# Editing a minibinder against O-acetylhomoserine sulfhydrylase

The target is O-acetylhomoserine sulfhydrylase from Paracoccaceae.

Target sequence: MGGYSDEFLKKVLTDARVIAVVGVSPNPIRPSHYVARYLALRGKRVIPVNPGHAGQRLFGEEVYPDLAAIPSDVPVDMVDIFRRSDHVPPIVDDALAALPQLRTVWMQIGVRHAAAAERAEAAGVEVIQDRCPKIEYQRLFGELRMGGFATGIISSKL

Starting binder: SVLEEYERKVKEGLREEPDVDKVLEKFHKLFKEEARRRFPGDPKKQNVLVQALLNITIMRVPPE

Predicted structure:
């Protein structure tokens, strides 16, 4: 299964500035929280989206109930999806309709939807599936090497 | 391997405990303990190992 080249992933992660995280949790132990926090720590503006937590505050931002509720002057260029695969199509439809600056749809580990990916790609939006932007950033920009590890994706020997 | 062993343990814990947050709290604690044991006095290496364990085990937990 062809993956994504390192060069492509580096460019996507470097160029992303404002990332809407769909399905974000306020519980810091959940991946949807600490991945979002990681992206914020790397200088990205993170817009949290979850109807169950709308009105709360995370990462210096209000949590919005959906992508359409994000103010139109917020230039979201990536959507990172922490939702089951069968919930992806309406999220992609909302993103394409509501986010004129959208460059990338990123589906988290375990999240894939070929038809939704094709729809986003037909609209000129890059799609990444079954990957984590935290893991790829850590791998590609050498952050896990600071401890003396070569950890491209974790070696089976670790 | 230790990575394969923790993958199995996390899956087992998720089957046995209906409260996902309790499973996640347990394994975050265990990962930190493993890291301290392997790299005593080295918080950077400890963090790298904890992040490695999270990346291959807990990242597969479904969102709320």
């Amino acid at each position: 299964m062809g993956g994504y080249s390192d060069e492509f992933l580096k460019k996507v992660l470097t160029d992303a500035r404002v990332i809407a995280v769909v399905g974000v949790s306020p519980n810091p132990i959940r991946p949807s929280h600490y991945v979002a926090r990681y992206l914020a720590l790397r200088g990205k503006r993170v817009i949290p989206v979850n109807p169950g937590h709308a009105g709360q505050r995370l990462f210096g931002e209000e949590v919005y109930p959906d992508l359409a509720a994000i103010p139109s002057d917020v230039p979201v260029d990536m959507v990172d999806i922490f939702r089951r695969s069968d919930h992806v199509p309406p999220i992609v439809d909302d993103a394409l309709a509501a986010l004129p600056q959208l460059r990338t749809v990123w589906m988290q580990i375990g999240v894939r939807h070929a038809a939704a990916a094709e729809r986003a790609e037909a609209a000129g939006v890059e799609v990444i599936q079954d990957r984590c932007p935290k893991i790829e950033y850590q791998r590609l920009f050498g952050e896990l090497r600071m401890g003396g590890f070569a950890t491209g994706i974790i070696s089976s020997k670790l | 391997s230790v990575l394969e062993e923790y993958e199995r343990k996390v899956k087992e814990g998720l089957r046995e405990e209906p409260d996902v947050d309790k499973v996640l709290e347990k394994f975050h604690k265990l990962f930190k303990e493993e890291a301290r044991r392997r790299f005593p006095g080295d918080p950077k290496k400890q963090n790298v190992l904890v992040q490695a364990l999270l990346n291959i085990t807990i990242m597969r937990v479904p969102p709320e």

All structures and binding effects described here are computed predictions, not measurements.

## Round 1: Leu3Arg/Val48Ala/Glu64Arg

Think of Leu3Arg/Val48Ala/Glu64Arg as a predicted downgrade from the starting design, which remains the current lead. Binder Leu3 lies against target Ile154 and Leu158, while arginine finds no lasting partner. Shortening Val48 gives up target Phe149 and most contact with Leu144. Arg64 leaves target Arg30, possibly through charge repulsion. Any of these losses could contribute.

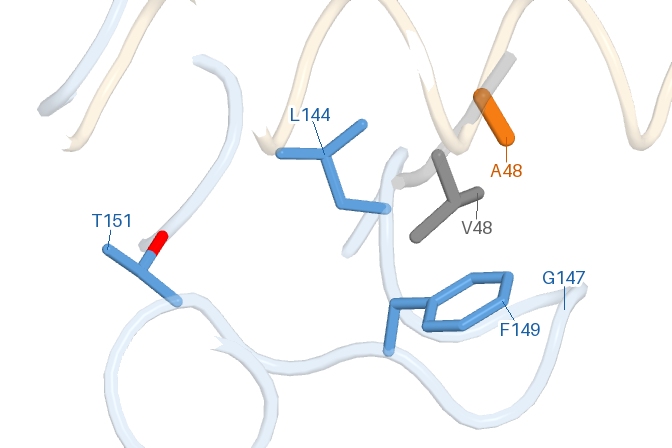
Val48Ala beside target Leu144 and Phe149, with the old side chain gray, the new one orange and target residues blue. The close-ups each come from a single predicted structure, whose polar contacts are dashed; the text goes by what most predictions agree on, which may be fewer bonds.

## Round 2: Val2Ile/Ile56Val

The predicted affinity of Val2Ile/Ile56Val comes out about even with the current lead, and neither edit is kept. Binder positions 2 and 56 lose their hold on target Leu158 and Ile154, respectively, and Leu3 lets go of both. This suggests that contacts with the target's tail contribute little.

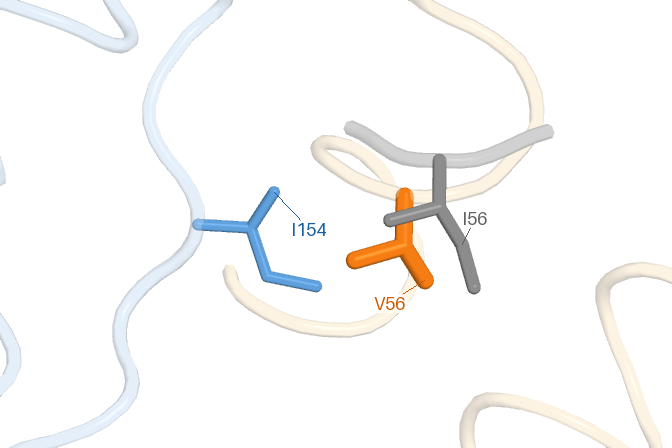
Ile56Val beside target Ile154.

## Round 3: His28Gln/Asn47Glu/Pro63Val

One would expect His28Gln/Asn47Glu/Pro63Val to bind far more tightly, and it becomes the current lead. In the binder's second helix, Gln28 keeps histidine's contact with target Ile29 and adds a hydrogen bond to its backbone. Near the binder's end, Pro63 meets target Phe82 and Arg83, and the branched valine also reaches Arg84, Gln108 and Val111. Position 47 has no steady partner either way.

The binder also shifts, bringing its Leu54 and Thr57 onto target Tyr34. The gain may come from the new side chains, the new seating or both.

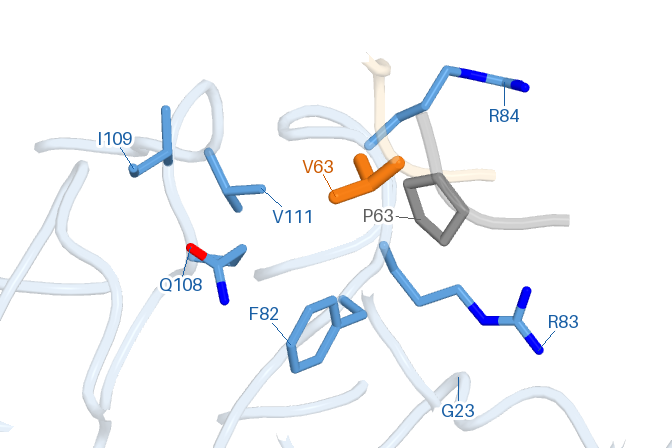
Pro63Val among target Phe82, Arg83, Arg84, Gln108 and Val111.

## Round 4: Gln51His/Thr57Gly/Ile58Thr

Gln51His/Thr57Gly/Ile58Thr is a large predicted downgrade and is dropped. No reliable bound arrangement emerges, so we reason from the old contacts in the binder's third helix. Gln51 hydrogen-bonds to target Lys134 and Thr57 to Tyr34, while Ile58 nestles among target Tyr34, Val35, Cys132, Lys134 and Ile135. A small, polar threonine probably suits that largely nonpolar patch poorly, and glycine may loosen the helix.

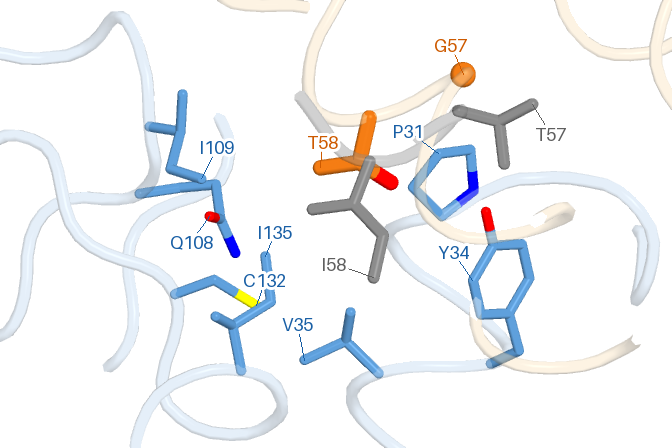
Ile58Thr and Thr57Gly laid onto the earlier design's pose, near target Tyr34, Val35, Cys132 and Ile135.

## Round 5: Ser1Leu/Leu24Val/Ala52Met

The computed affinity of Ser1Leu/Leu24Val/Ala52Met falls far behind the current lead, which stands. Binder Leu24 spans target Ile29 and Arg30, but valine reaches only Ile29. Met52 gains contact with target Leu144, and position 1 loses only glancing contacts. The binder shifts, forming some new contacts but pulling its Leu54 off target Tyr34. The bulkier methionine may help force that move.

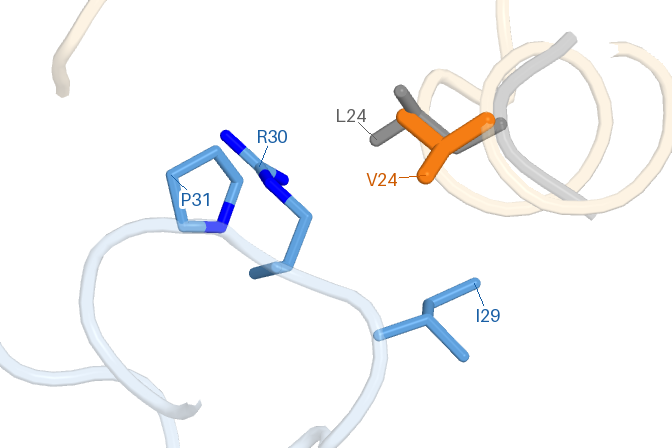
Leu24Val beside target Ile29, Arg30 and Pro31.

## Round 6: Val2Asn/Gln51Gly/Asn55His

One would expect Val2Asn/Gln51Gly/Asn55His to bind far more weakly, so it is set aside. Its placement on the target is uncertain. In the current lead, binder Val2 touches target Leu158, while Gln51 and Asn55 hydrogen-bond to target Lys134, with Asn55 also bonding to Gln138. Glycine has no side chain to offer, and histidine's ring may not reproduce the geometry of asparagine's amide.

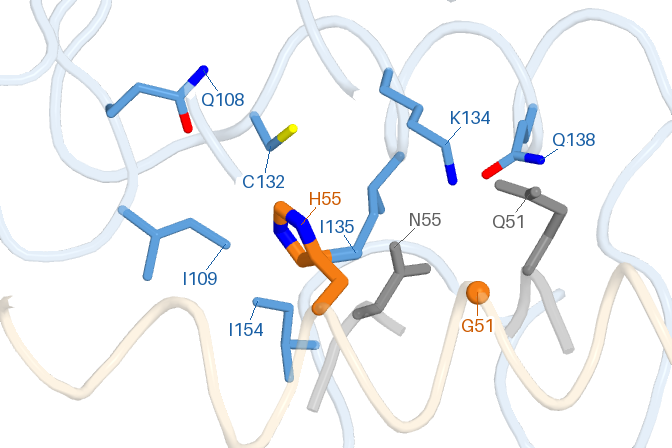
Asn55His and Gln51Gly near target Lys134, Ile135 and Gln138.

## Round 7: Val20Thr/Ile56Val/Met59Arg

Think of Val20Thr/Ile56Val/Met59Arg as a predicted upgrade, and the new current lead. Binder position 20 still only grazes target Arg30, and position 56 still lacks a steady partner. Met59 merely brushes target Ile109 and Ile135, whereas Arg59 rests against Ile135. Arginine can pack with its long stem while leaving its charge in water. That is a plausible source of the gain, though the edit is not tested alone.

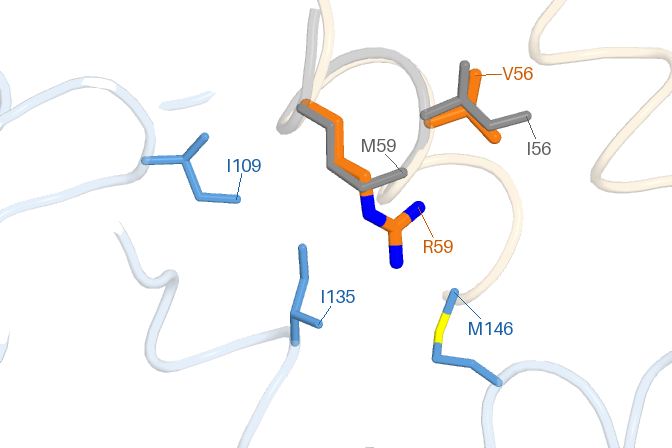
Met59Arg and Ile56Val near target Ile109, Ile135 and Met146.

## Round 8: Gln28His/Leu54Gly/Arg59Lys

The predicted affinity of Gln28His/Leu54Gly/Arg59Lys comes out far behind, and the edits are discarded. Binder His28 cannot keep the hydrogen bond to the backbone of target Ile29. Gly54 retains a backbone hydrogen bond to target Tyr34 but loses leucine's packing there, and binder Gln51 loses a hydrogen bond to target Lys134. Lys59 still meets target Ile135, making the other edits likelier causes.

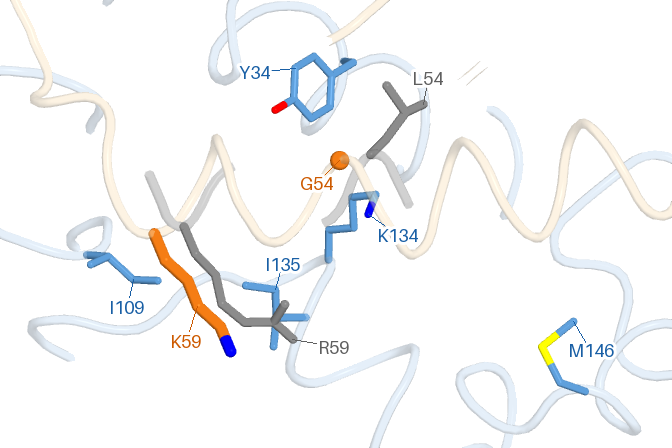
Arg59Lys and Leu54Gly near target Tyr34, Lys134 and Ile135.

## Round 9: Val2Ile/Lys45Gln

One would expect Val2Ile/Lys45Gln to bind about as tightly as the current lead, which is retained. Binder Ile2 picks up target Ile153, while Gln45 trades lysine's contact with target Phe149 for a light touch on Met146. Binder Val48 also leaves Phe149. Either the changes offset each other or these contacts matter little.

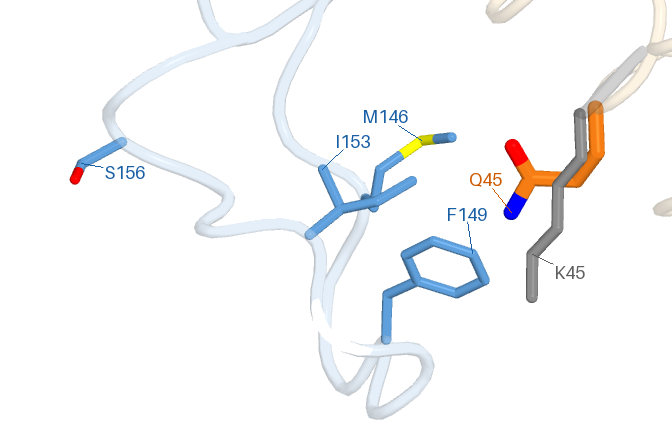
Lys45Gln near target Met146 and Phe149.

## Round 10: Phe39Ile/Asn55Asp

Phe39Ile/Asn55Asp counts as a steep downgrade in predicted binding and is not kept. The modelled complex is too uncertain to read. Binder Phe39, in a loop, previously lies on target Phe149 and Ile153. Aspartate at binder position 55 might seem a good partner for target Lys134, but it cannot donate a side-chain hydrogen bond as asparagine can, and placing a charge against Ile135 may be costly.

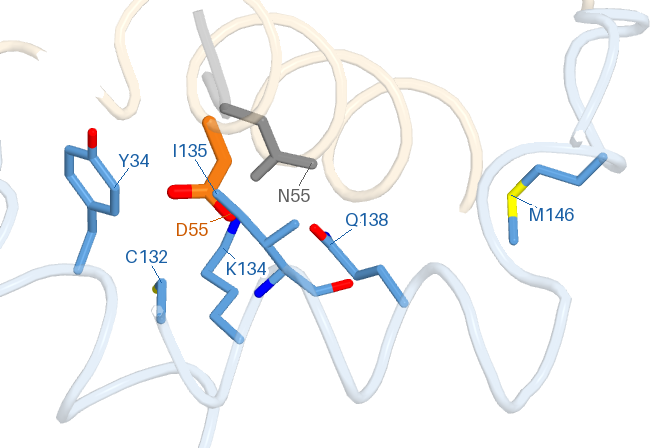
Asn55Asp near target Lys134, Ile135 and Gln138.

## Round 11: Leu24Met/Ile58Leu

The modelled affinity of Leu24Met/Ile58Leu trails the current lead, so neither edit carries forward. Binder Met24 adds target Pro31 to its neighbours, and Glu64 gains a backbone hydrogen bond to target Arg84. Leu58 loses target Lys134 but keeps the rest of its patch. The contacts do not clearly explain the decline, although side-chain shape may matter.

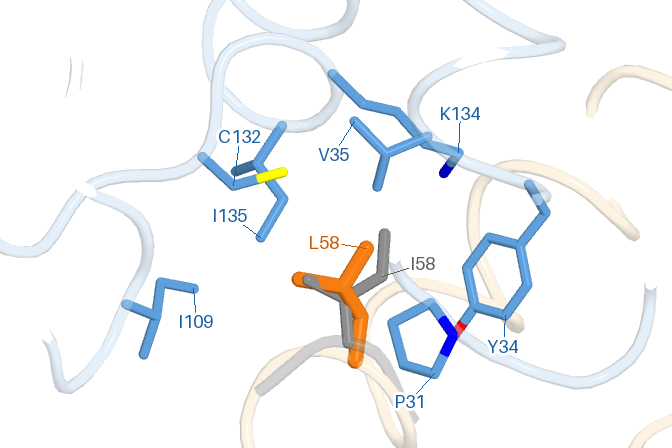
Ile58Leu among target Tyr34, Val35, Cys132, Lys134 and Ile135.

## Round 12: Leu24Glu/Arg59Phe/Glu64Asn

One would expect much weaker binding from Leu24Glu/Arg59Phe/Glu64Asn, which is dropped. No dependable docking is found. Glu24 would put a charge where the binder's leucine covers target Ile29, and Phe59 would bring a rigid ring to target Ile135. Neutral Asn64 cannot keep glutamate's salt bridge with target Arg30. Each is a possible cause.

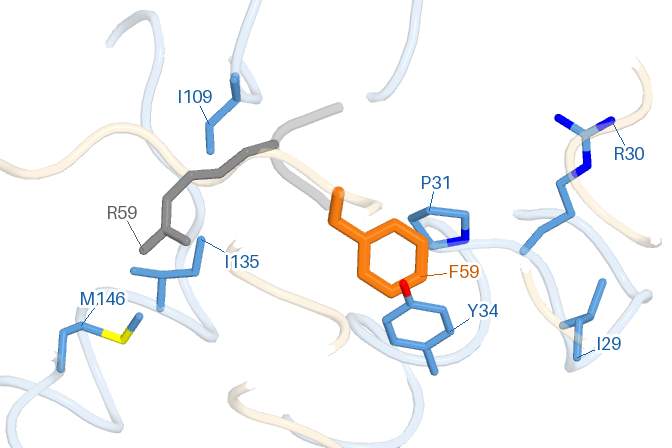
Arg59Phe laid onto the earlier design's pose, near target Ile109, Ile135 and Met146.

## Round 13: Leu3Val/Phe39Tyr

Think of Leu3Val/Phe39Tyr as roughly neutral for predicted binding, leaving the current lead unchanged. Binder position 3 loses a faint contact with target Ala150, Tyr39 leaves target Phe149 and Ile153, and Arg59 slips off target Ile135. The dispensability of position 39's contacts points toward Asn55Asp in round 10, while the loss at Arg59 weakens our explanation of round 7.

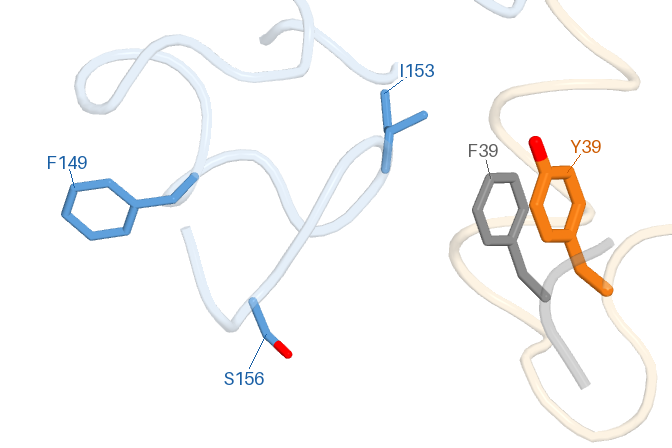
Phe39Tyr near target Phe149 and Ile153.

## Round 14: Ala52Pro/Leu54Gln/Glu64Arg

The predicted affinity of Ala52Pro/Leu54Gln/Glu64Arg lands far below the current lead, and the variant is abandoned. It has no convincing bound position. Binder Ala52 sits mid-helix, just reaching target Gln138 and Leu144, and proline probably distorts that helix. Gln54 offers target Tyr34 a more polar partner, and Arg64 replaces the salt bridge to target Arg30 with a like charge.

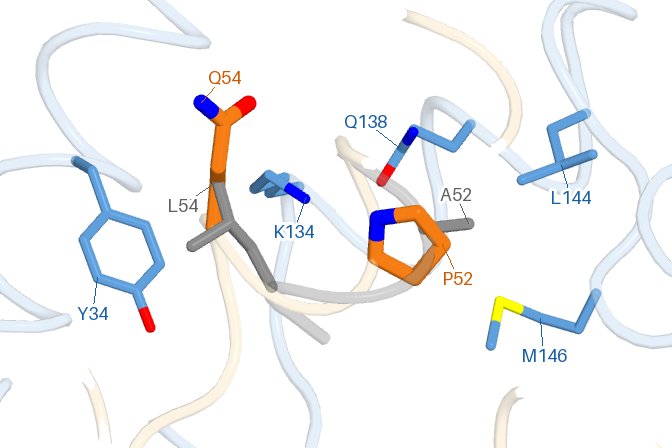
Ala52Pro and Leu54Gln laid onto the earlier design's pose, near target Tyr34, Gln138 and Leu144.

## Round 15: Gln51Trp/Leu54Asp

One would expect Gln51Trp/Leu54Asp to bind far more weakly, so the current lead stays. Its contacts cannot be assigned with confidence. Tryptophan is a bulky substitute for the binder amide that bonds to target Lys134, and aspartate puts a short, charged side chain where leucine covers target Tyr34.

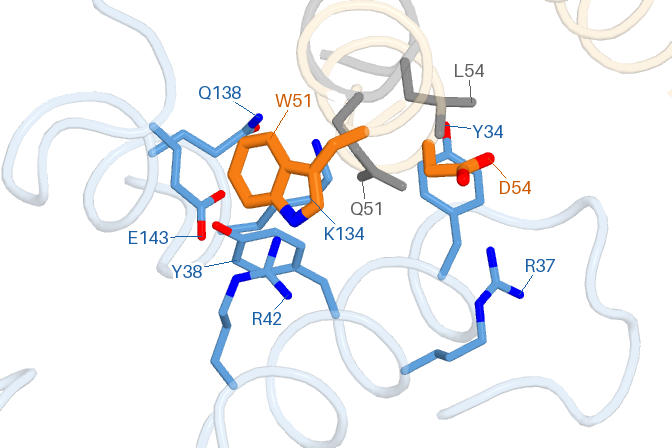
Gln51Trp and Leu54Asp laid onto the earlier design's pose, near target Tyr34, Lys134 and Gln138.

## Round 16: Leu49Met/Leu54Asp

Leu49Met/Leu54Asp amounts to a large predicted downgrade and is discarded. Again, no trustworthy complex results. Binder Leu49 only skims target Phe149, and methionine is a mild replacement. Suspicion therefore falls on Leu54Asp, shared with the previous round, and on the loss of nonpolar packing against target Tyr34.

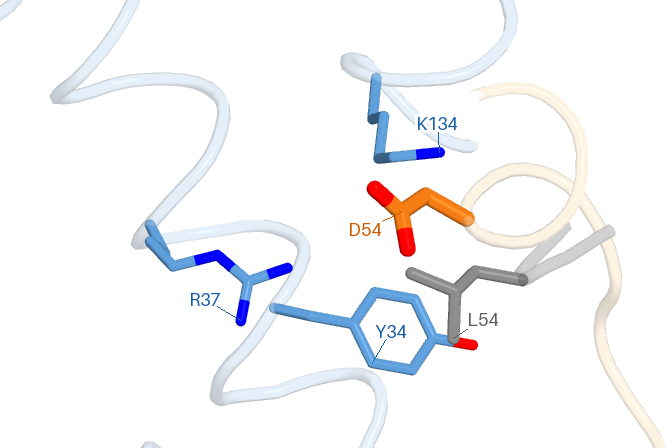
Leu54Asp near target Tyr34, Arg37 and Lys134.

## Round 17: Lys32Pro/Thr57Leu

The computed affinity of Lys32Pro/Thr57Leu comes out ahead, making it the current lead. Binder position 32 has no stable target contact before or after. Leu57 exchanges threonine's hydrogen bond to target Tyr34 for slight contact with Tyr34 and Pro31. Elsewhere, binder Leu24 gains target Pro31 and Ala52 gains Phe149, while Ile58, Arg59 and Val61 shed contacts. A subtle reseating may help, but the contacts leave the gain largely unexplained.

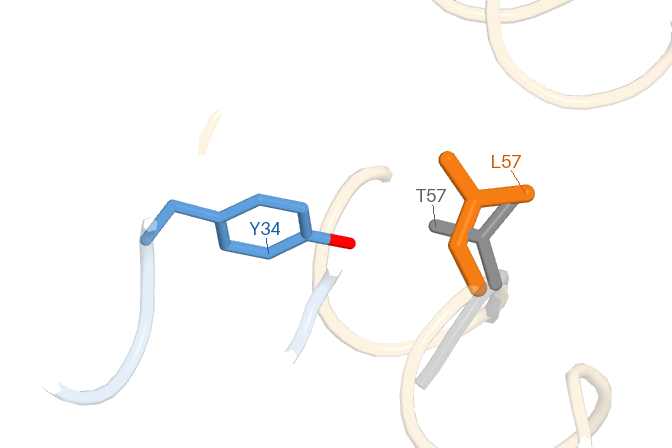
Thr57Leu beside target Tyr34.

## Round 18: Leu3Val/Asp21Phe/Leu24Gln

One would expect Leu3Val/Asp21Phe/Leu24Gln to bind much more weakly, and it is not kept. Binder Phe21 lies against target Asn27, Ile29 and Arg30 but forfeits aspartate's salt bridge to Arg30. Gln24 only grazes the loop that leucine covers, and binder Leu54 loses its backbone hydrogen bond to target Tyr34. Val3 gains target Ile154, which apparently cannot compensate.

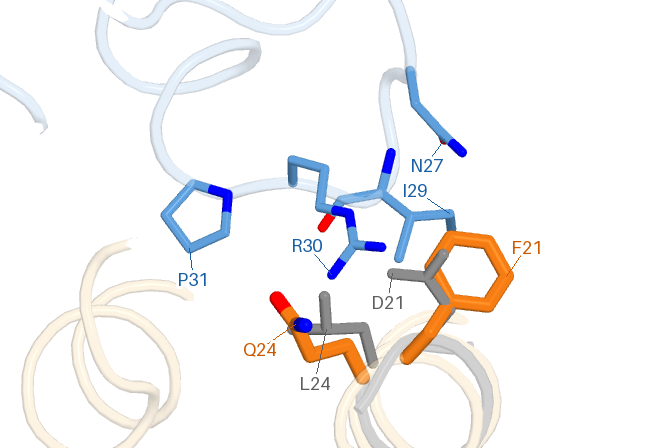
Asp21Phe and Leu24Gln beside target Asn27, Ile29, Arg30 and Pro31.

## What this target wants from a binder

The best design carries His28Gln/Asn47Glu/Pro63Val, Val20Thr/Ile56Val/Met59Arg and Lys32Pro/Thr57Leu. It has a confidently modelled interface and is predicted to bind far better than the start.

Final binder: SVLEEYERKVKEGLREEPDTDKVLEKFQKLFPEEARRRFPGDPKKQEVLVQALLNVLIRRVPVE

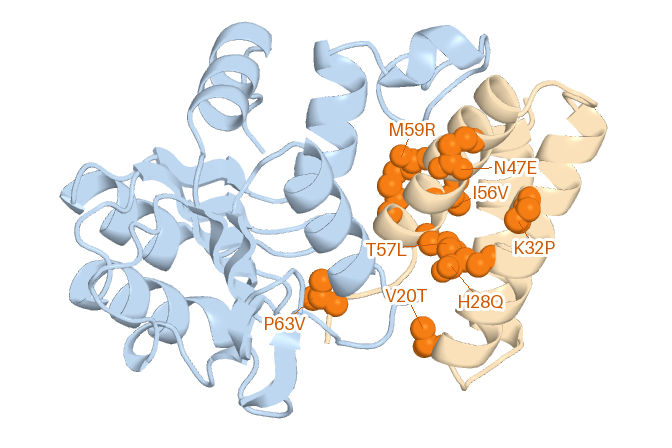
The whole final complex, with the target pale blue, the binder pale orange and side chains that differ from the start as orange spheres.

Because edits come in groups, preferences at single positions remain inferences. In the binder's third helix, the predictions favor nonpolar Leu54 against target Tyr34 and Ile58 in the patch formed by Tyr34, Val35, Cys132 and Ile135. Alongside them, they favor the neutral amides of binder Gln51 and Asn55 for hydrogen bonds to target Lys134 and, for Asn55, Gln138. A small alanine at binder position 52 sits by target Leu144 and Phe149.

Around target Ile29 and Arg30, the predictions favor the binder's Leu24 for packing, Gln28 for a hydrogen bond to the target backbone, and acidic Asp21 and Glu64 for salt bridges. Binder Val63 adds packing by target Phe82 and Val111. Contacts from the binder's first few residues and Phe39 appear more negotiable.

The predictions disfavor glycine or polar side chains at binder position 54, polar ones at 24 and 58, proline or added bulk at 52, and giving up the amides at 51 and 55 or the acids facing target Arg30.